Student: The target is a type III secretion system SseB-like protein from Lentzea.

Target sequence: MHDENEAVAHARRYREGGGNPEAFLRAFRESTVYLQRIDPLSLPVVSIEGLNWLAAFSSPERLQEHLAARGESTEAHYLAVTGERLLDHYLPALPRNTGVVFDNGAEHMMSLPPVRGIVADELAVDA

Starting nanobody sequence: EVQLVESGGGLVQAGGSLRLFCAASGFSVSTNNMAWLRQAPGKRREWVALISFNGNTAYADSVKDRFTISRDNAKNTVSLQMNSLKPEDTAIYFCARLGFGDNTLWGQGTQVTVSS

Modelled complex:
């Protein structure tokens, strides 16, 4: 299937100056995203400069491209969840101050920092 | 060419105020997550203030209610208003476009020194 994910379409439009952030966030929350899974109980969170980041991808192919670019295995075990479940159910179980990067390595890449209006208020860095 | 250039640093007495500016070129501040970070002598660099692509702001506990981050989309700049400055605010302040892994873009930094 080559149909473009709605979150990808909104991310492109936004980065080209033509969209709005609320439309992207809504599309992201409604979309299926793919996460690398290290084991059944953990997700690969990277800590950088006092913030934590989790990479999420619009397709298994983009996840595989990300891993290949980093010199990692192209055969990835992944978890498929909606953006809504990622933000509202998975983030609470992760270290505080965790944001999400959508499609790392793509021209339409979007970061979702752990701030009010993006993550639940109690998860925001200044909660 | 993509770059960030900070300005506005200097020497100020405790209790004083200072405003830092960050000029961006090669990309738009309005569609990116922008931040100020600081590195005090002998300490790790730490984030200070953040303005997200959707306009929401966040602050580290140590500067909350004293510092304000804002952006001017027409001038393509981000600024940091620093009030009620304390000697422990002494640091090199960096403007950054937040990225993931090694994708964060950094400015060269501007020195802020707060004397007691």

Tutor: All structures and effects here come from comparing computer predictions, not from measurements.

Student: Does the T31→I/N54→I mutant weaken or strengthen the binder's association with the target?

Tutor: It is predicted to do neither, so the starting design remains the baseline. In CDR1, I31 keeps threonine's contact with target Y14 and also reaches R15. In CDR2, I54 lies against target P21 and I118, as asparagine does, and adds G117. The extra contact brings no evident benefit.

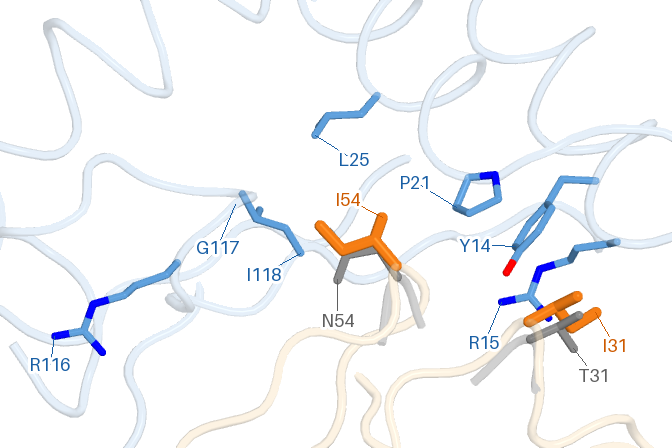
T31→I/N54→I near target Y14, R15, P21 and I118, with old side chains gray, new ones orange and target residues blue. Only one of the repeated predictions is pictured each time, with dashes for its possible hydrogen bonds; the discussion ignores those that don't recur across predictions.

Student: What's the verdict on F100→V/N103→Q?

Tutor: Neutral: predicted binding is about the same, and the baseline stays. In CDR3, the smaller V100 still meets target W53 and V101 but no longer N104. Position 103 trades a hydrogen bond to target N104 for contact with M109. Valine may preserve enough of the hydrophobic contact to get by.

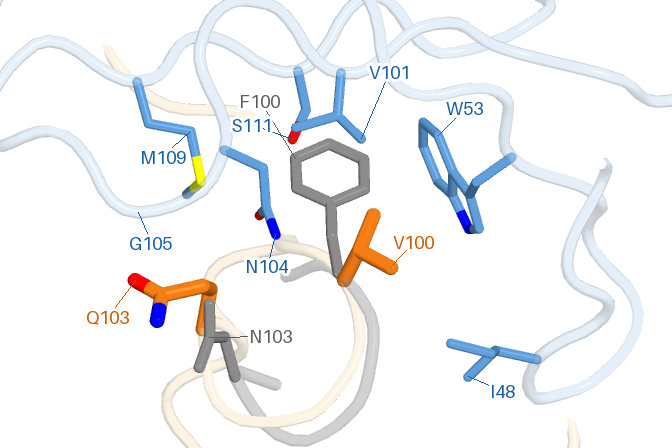
F100→V/N103→Q near target W53, V101, N104 and M109.

Student: Should T31→L/F53→T go into the affinity-maturation round?

Tutor: No; it is predicted to undermine binding severely, and the mutant can't be placed reliably on the target. In the baseline, T31 touches target Y14, while F53 in CDR2 nestles among target Y14, P21, F24, L25, M110 and I118. A small, polar threonine probably can't fill that hydrophobic pocket, although the two substitutions aren't separated here.

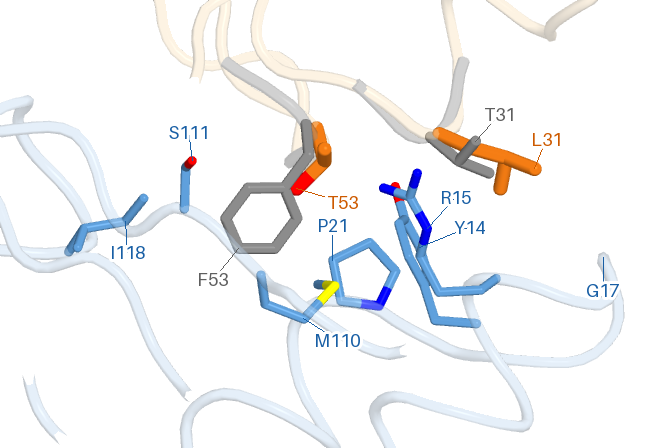
T31→L/F53→T near target Y14, P21, M110 and I118.

Student: Does N32→D/N33→Y render the binder less effective?

Tutor: Yes, it is modelled as less effective. In the baseline's CDR1, N32 hydrogen-bonds to target R15, and N33 bonds to the backbone of target S111 while resting on P113. Aspartate might seem a natural partner for arginine, but the mutant's position is too uncertain to show a salt bridge or tell us which substitution hurts.

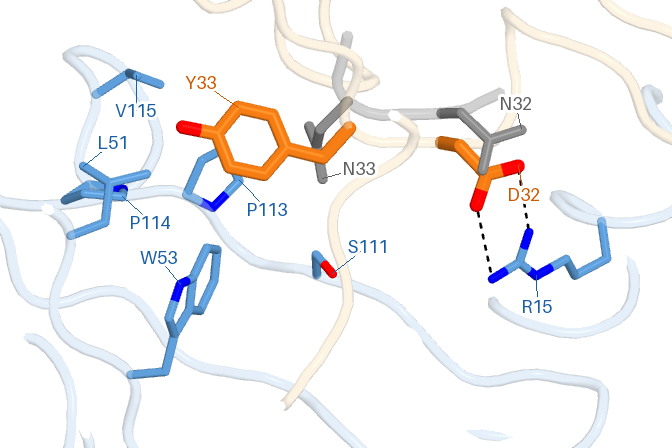
N32→D/N33→Y near target R15, S111 and P113.

Student: Assume N54→Q is introduced. Is binding predicted to drop?

Tutor: No, it's predicted to stay level, and N54 is retained. Glutamine gives up asparagine's contacts with target P21 and I118 for a hydrogen bond to the G117 backbone. Binder L50 also loses touch with target V115, and binder F53 with target L25. Position 54 appears fairly tolerant.

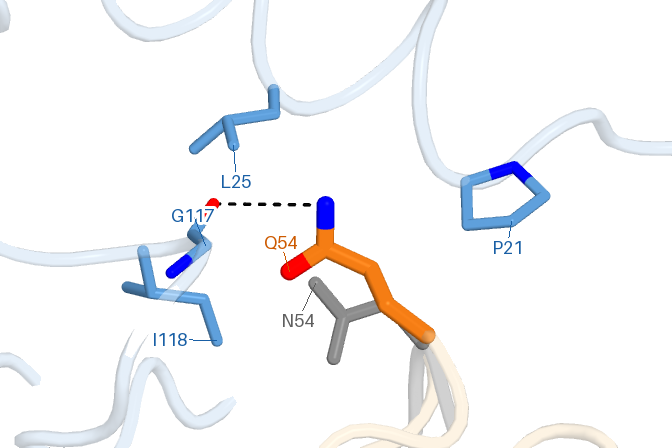
N54→Q near target P21, G117 and I118.

Student: Does T57→P/G99→L weaken or strengthen the association?

Tutor: It strengthens the predicted association, and this mutant becomes the baseline. Beforehand, T57 in CDR2 only grazes target D126, and G99 in CDR3 has no consistent partner. Now P57 and L99 form hydrogen bonds through their backbones, to target R116 and S111 respectively. Binder N54, A58 and Y59 gain contacts with target R116, V115 and D126, though others go, including the bond from binder S30 to target Y14. Both substitutions restrict backbone flexibility, which may hold the loops in a useful shape, but neither can be credited alone.

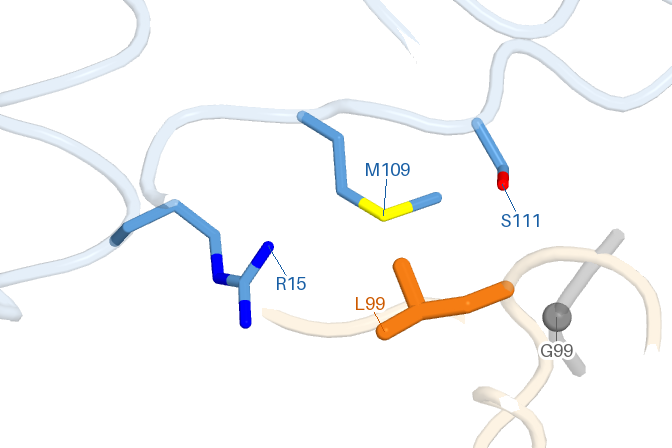
G99→L near target R15, M109 and S111.

Student: What's the verdict on L50→R?

Tutor: Very unfavourable, with far weaker predicted binding and no dependable binding geometry. L50 in CDR2 sits against target P113 and V115. That nonpolar surface probably accommodates a long, charged arginine poorly.

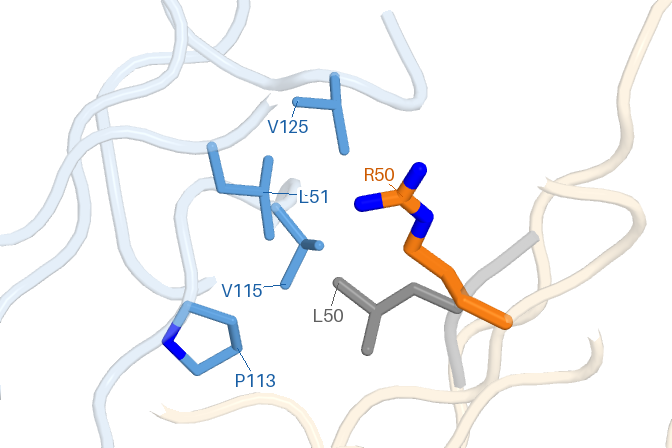
L50→R near target L51, P113, V115 and V125.

Student: Should L99→Y go into the maturation round?

Tutor: No; it is expected to undermine binding. Leucine's backbone bond to target S111 gives way to a hydrogen bond with R15 and contact with M109. Meanwhile, binder W47 and P57 lose backbone bonds to target E49 and R116. The larger ring may shift the binder enough to outweigh its new contacts.

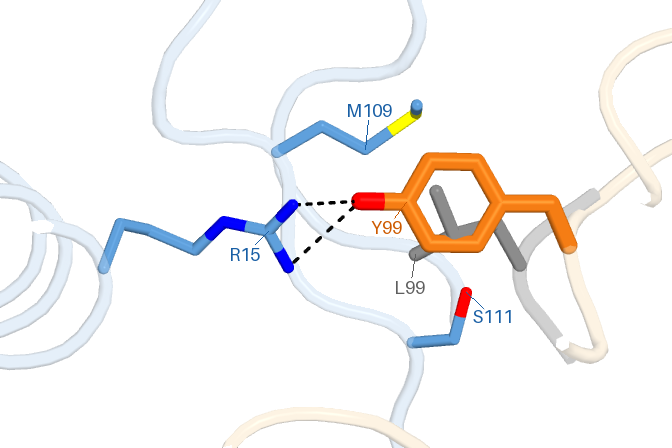
L99→Y near target R15, M109 and S111.

Student: Does F53→V/L99→F make the binder less effective?

Tutor: Yes, far less effective in the prediction, which finds no convincing placement. The substitutions remove the binder's ring from the pocket around target F24 and add one where L99 bonds to target S111. Valine is hydrophobic but may be too small for that pocket, and F99 could share the blame.

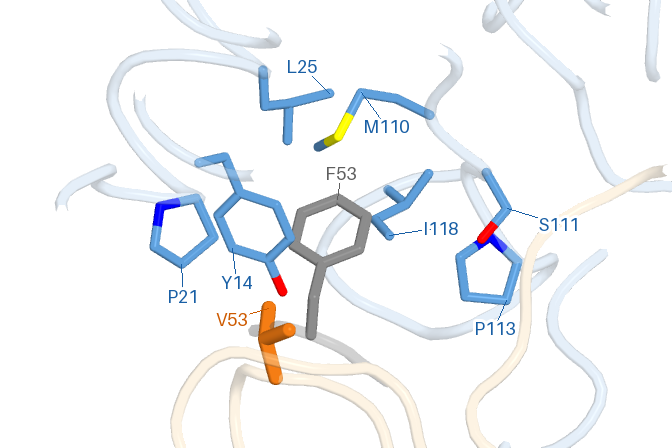
F53→V near target Y14, P21, M110 and I118.

Student: Suppose L99→E is introduced. Is binding predicted to drop?

Tutor: No, it's predicted to hold steady, so L99 stays. Glutamate still hydrogen-bonds to target S111 and adds a salt bridge with R15, while binder W47 loses its backbone bond to target E49. The cost of stripping water from the charges may offset the bridge.

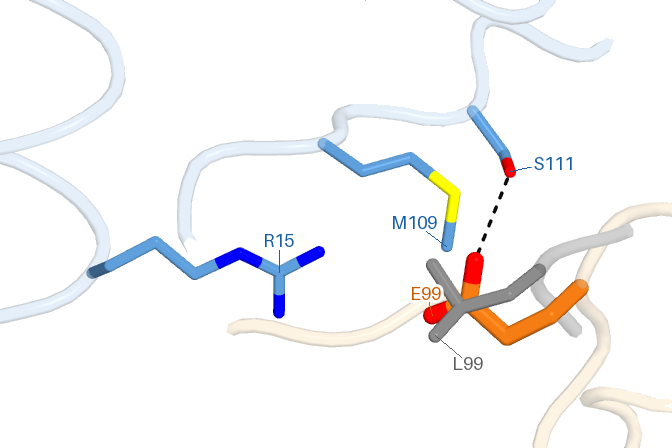
L99→E near target R15, M109 and S111.

Student: Does S52→E/L99→Y weaken or strengthen the association?

Tutor: It greatly weakens the modelled association, leaving the new contacts uncertain. S52 in CDR2 lightly brushes target P113, V115 and I118, and binder L99 bonds to target S111. L99→Y alone does less harm, suggesting that glutamate adds a penalty by bringing bulk and charge into nonpolar surroundings.

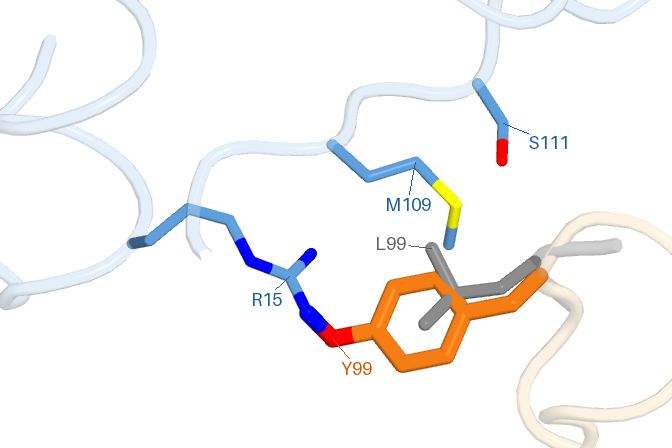
L99→Y near target R15, M109 and S111.

Student: And the verdict on F53→Q/P57→G?

Tutor: Unfavourable, with much weaker predicted binding and no trustworthy arrangement of the complex. Polar glutamine replaces the binder's pocket-filling ring, and flexible glycine replaces the proline whose backbone bonds to target R116. Either could hurt, though every mutant so far that lacks F53 fares very badly.

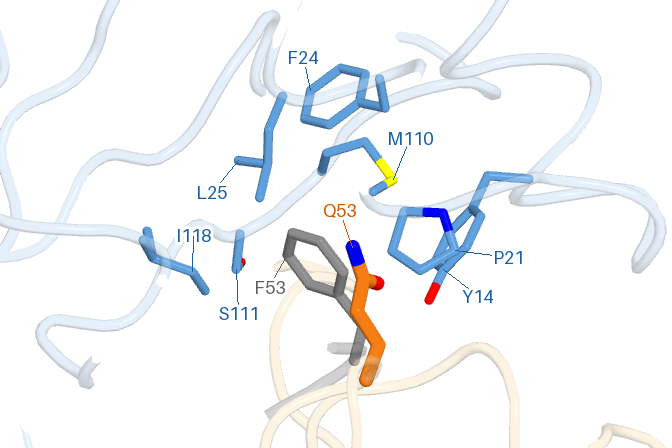
F53→Q, laid onto the earlier design's pose, near target Y14, P21, F24 and M110.

Student: Does T31→D/L50→A belong in the maturation round?

Tutor: No; computed binding falls sharply, and the binder's position is unresolved. Aspartate puts a charge where T31 touches target Y14, and alanine may be too short to reach target P113 and V115 as L50 does. Their separate effects are unknown.

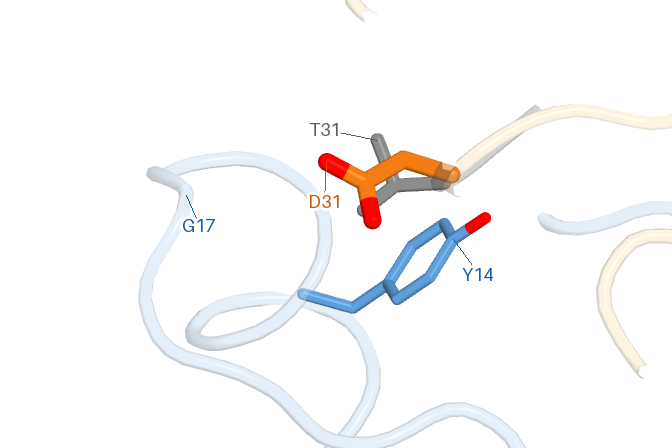
T31→D near target Y14 and G17.

Student: Does N33→I/F100→Y render the binder less effective?

Tutor: Yes, it is predicted to be less effective. I33 touches target W53, S111 and P113 but lacks asparagine's bond to the S111 backbone. Y100 keeps phenylalanine's contacts with target V46, W53 and V101, exchanging I48 and N104 for A55 and H66. Binder K64 also comes close to the similarly charged target R116. The lost bond, a hydroxyl in a hydrophobic patch or charge repulsion could each contribute.

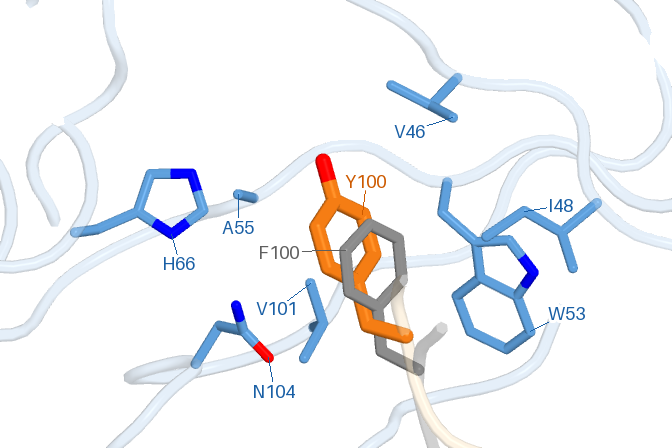
F100→Y near target V46, W53, A55, H66 and V101.

Student: Assume L98→D is introduced. Is binding predicted to drop?

Tutor: No, it's predicted to rise, and D98 joins the baseline. Leucine at this CDR3 position only skims target L51 and S111, whereas aspartate hydrogen-bonds to S111. Neighbouring binder L99 now settles against target L51 and W53. Binder N54 switches its bond from target R116 to G117, and binder P57 loses its own to R116. A short polar group seems more useful here than an underused hydrophobic one.

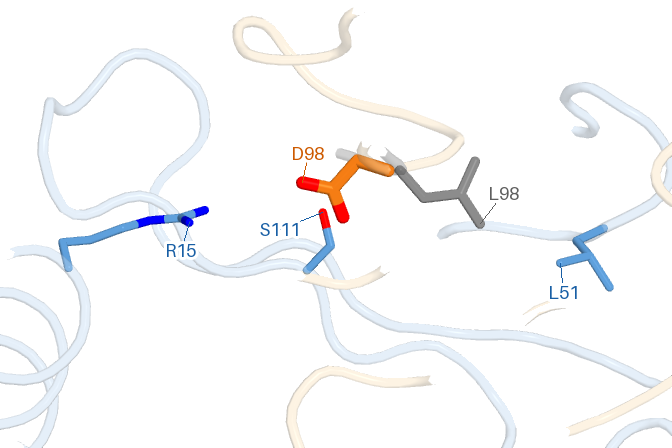
L98→D near target R15, L51 and S111.

Student: Does L50→M/N103→I weaken or strengthen the association?

Tutor: It weakens it in the prediction. M50 keeps leucine's contacts with target P113 and V115 and adds L51 and V125, while position 103 touches target M109 either way. However, binder L99 leaves target L51, and binder D102 loses its bond to the target G105 backbone. These indirect losses may matter more than methionine's longer reach.

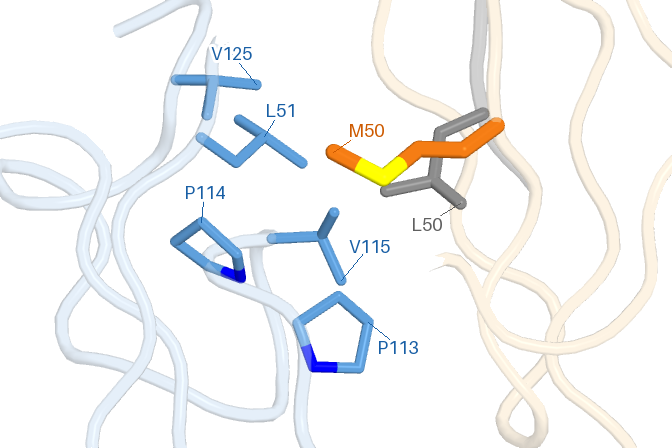
L50→M near target L51, P113, V115 and V125.

Student: What's the verdict on L99→Y/D102→N?

Tutor: Strongly unfavourable, with far weaker predicted binding. Y99 retains leucine's contacts with target L51 and W53 and adds E49. Further along CDR3, D102 has a salt bridge with target R70 and hydrogen bonds to N104 and G105, but neutral N102 keeps only its backbone bond to N104. Binder N32 also loses its bond to target R15. Removing the charge probably hurts, but Y99 is already unfavourable by itself in an earlier baseline.

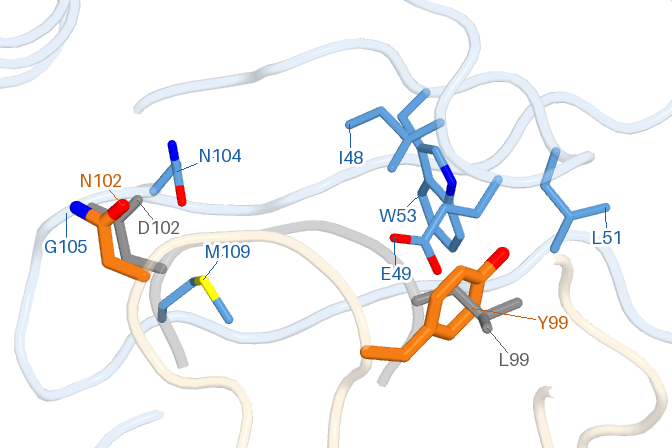
L99→Y/D102→N near target E49, L51, W53, N104 and G105.

Student: Should T31→I/N33→F go into the maturation round?

Tutor: Yes; it is predicted to boost binding, and both substitutions are kept. I31 adds target R15 to the existing Y14 contact. F33 gives up asparagine's hydrogen bond and lies against target W53, S111 and P113, while binder L50 shifts from target P113 to L51. Aromatic rings pack well against tryptophan and proline, which may explain the gain. Yet I33 touches the same residues in an unfavourable mutant, so these contacts alone don't settle it, and I31 may contribute.

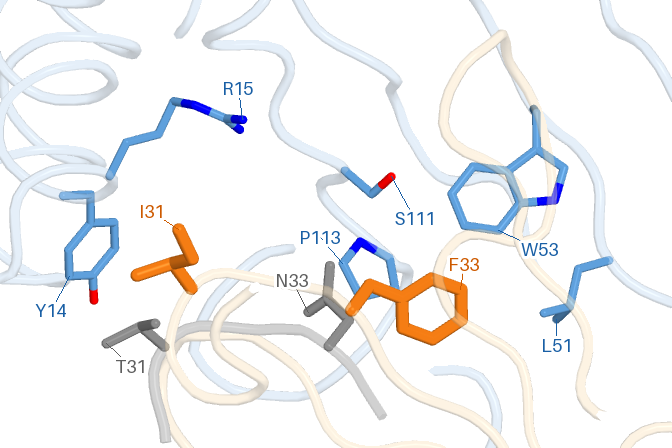
T31→I/N33→F near target Y14, R15, W53, S111 and P113.

Student: Which design comes out best overall?

Tutor: The one carrying T31→I/N33→F/T57→P/L98→D/G99→L. It is predicted to bind far better than the start, and its interface is modelled with confidence.

Final sequence: EVQLVESGGGLVQAGGSLRLFCAASGFSVSINFMAWLRQAPGKRREWVALISFNGNPAYADSVKDRFTISRDNAKNTVSLQMNSLKPEDTAIYFCARDLFGDNTLWGQGTQVTVSS

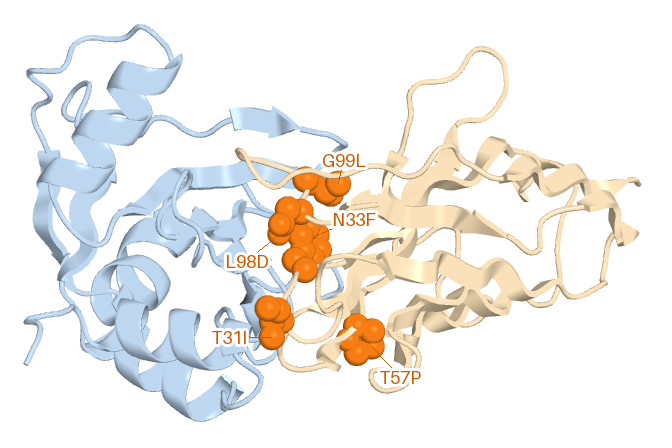
The whole final complex, with the target pale blue, the binder pale orange and side chains that differ from the start as orange spheres.

Student: So what does this target want from a binder?

Tutor: The predictions favour hydrophobic anchors with well-placed polar groups beside them. Binder F53 fills the pocket lined by target Y14, P21, F24, M110 and I118. Binder F100 covers target V46, I48, W53 and V101, although valine is tolerated there alongside Q103. The binder's I31 and F33 are favoured as a pair, as are P57 and L99, and leucine fares best at position 50. In the framework, W47 meets target G50, L51 and V125, while binder L37, R45 and W106 surround target E49, with R45 forming a salt bridge.

For polar contacts, the predictions favour aspartate at binder position 98, facing target S111, and keeping it at 102, beside target N104. Binder N54 and N56 bond to the target R116 backbone, though position 54 accepts other side chains.

The clearest things to avoid in the binder are arginine at 50 and tyrosine at 99. Paired substitutions also cast doubt on smaller or polar residues at 53, alanine or methionine at 50, glutamate at 52 and losing the charge at 102. Extra contacts at one position are no guarantee of better predicted binding, because others can be lost elsewhere.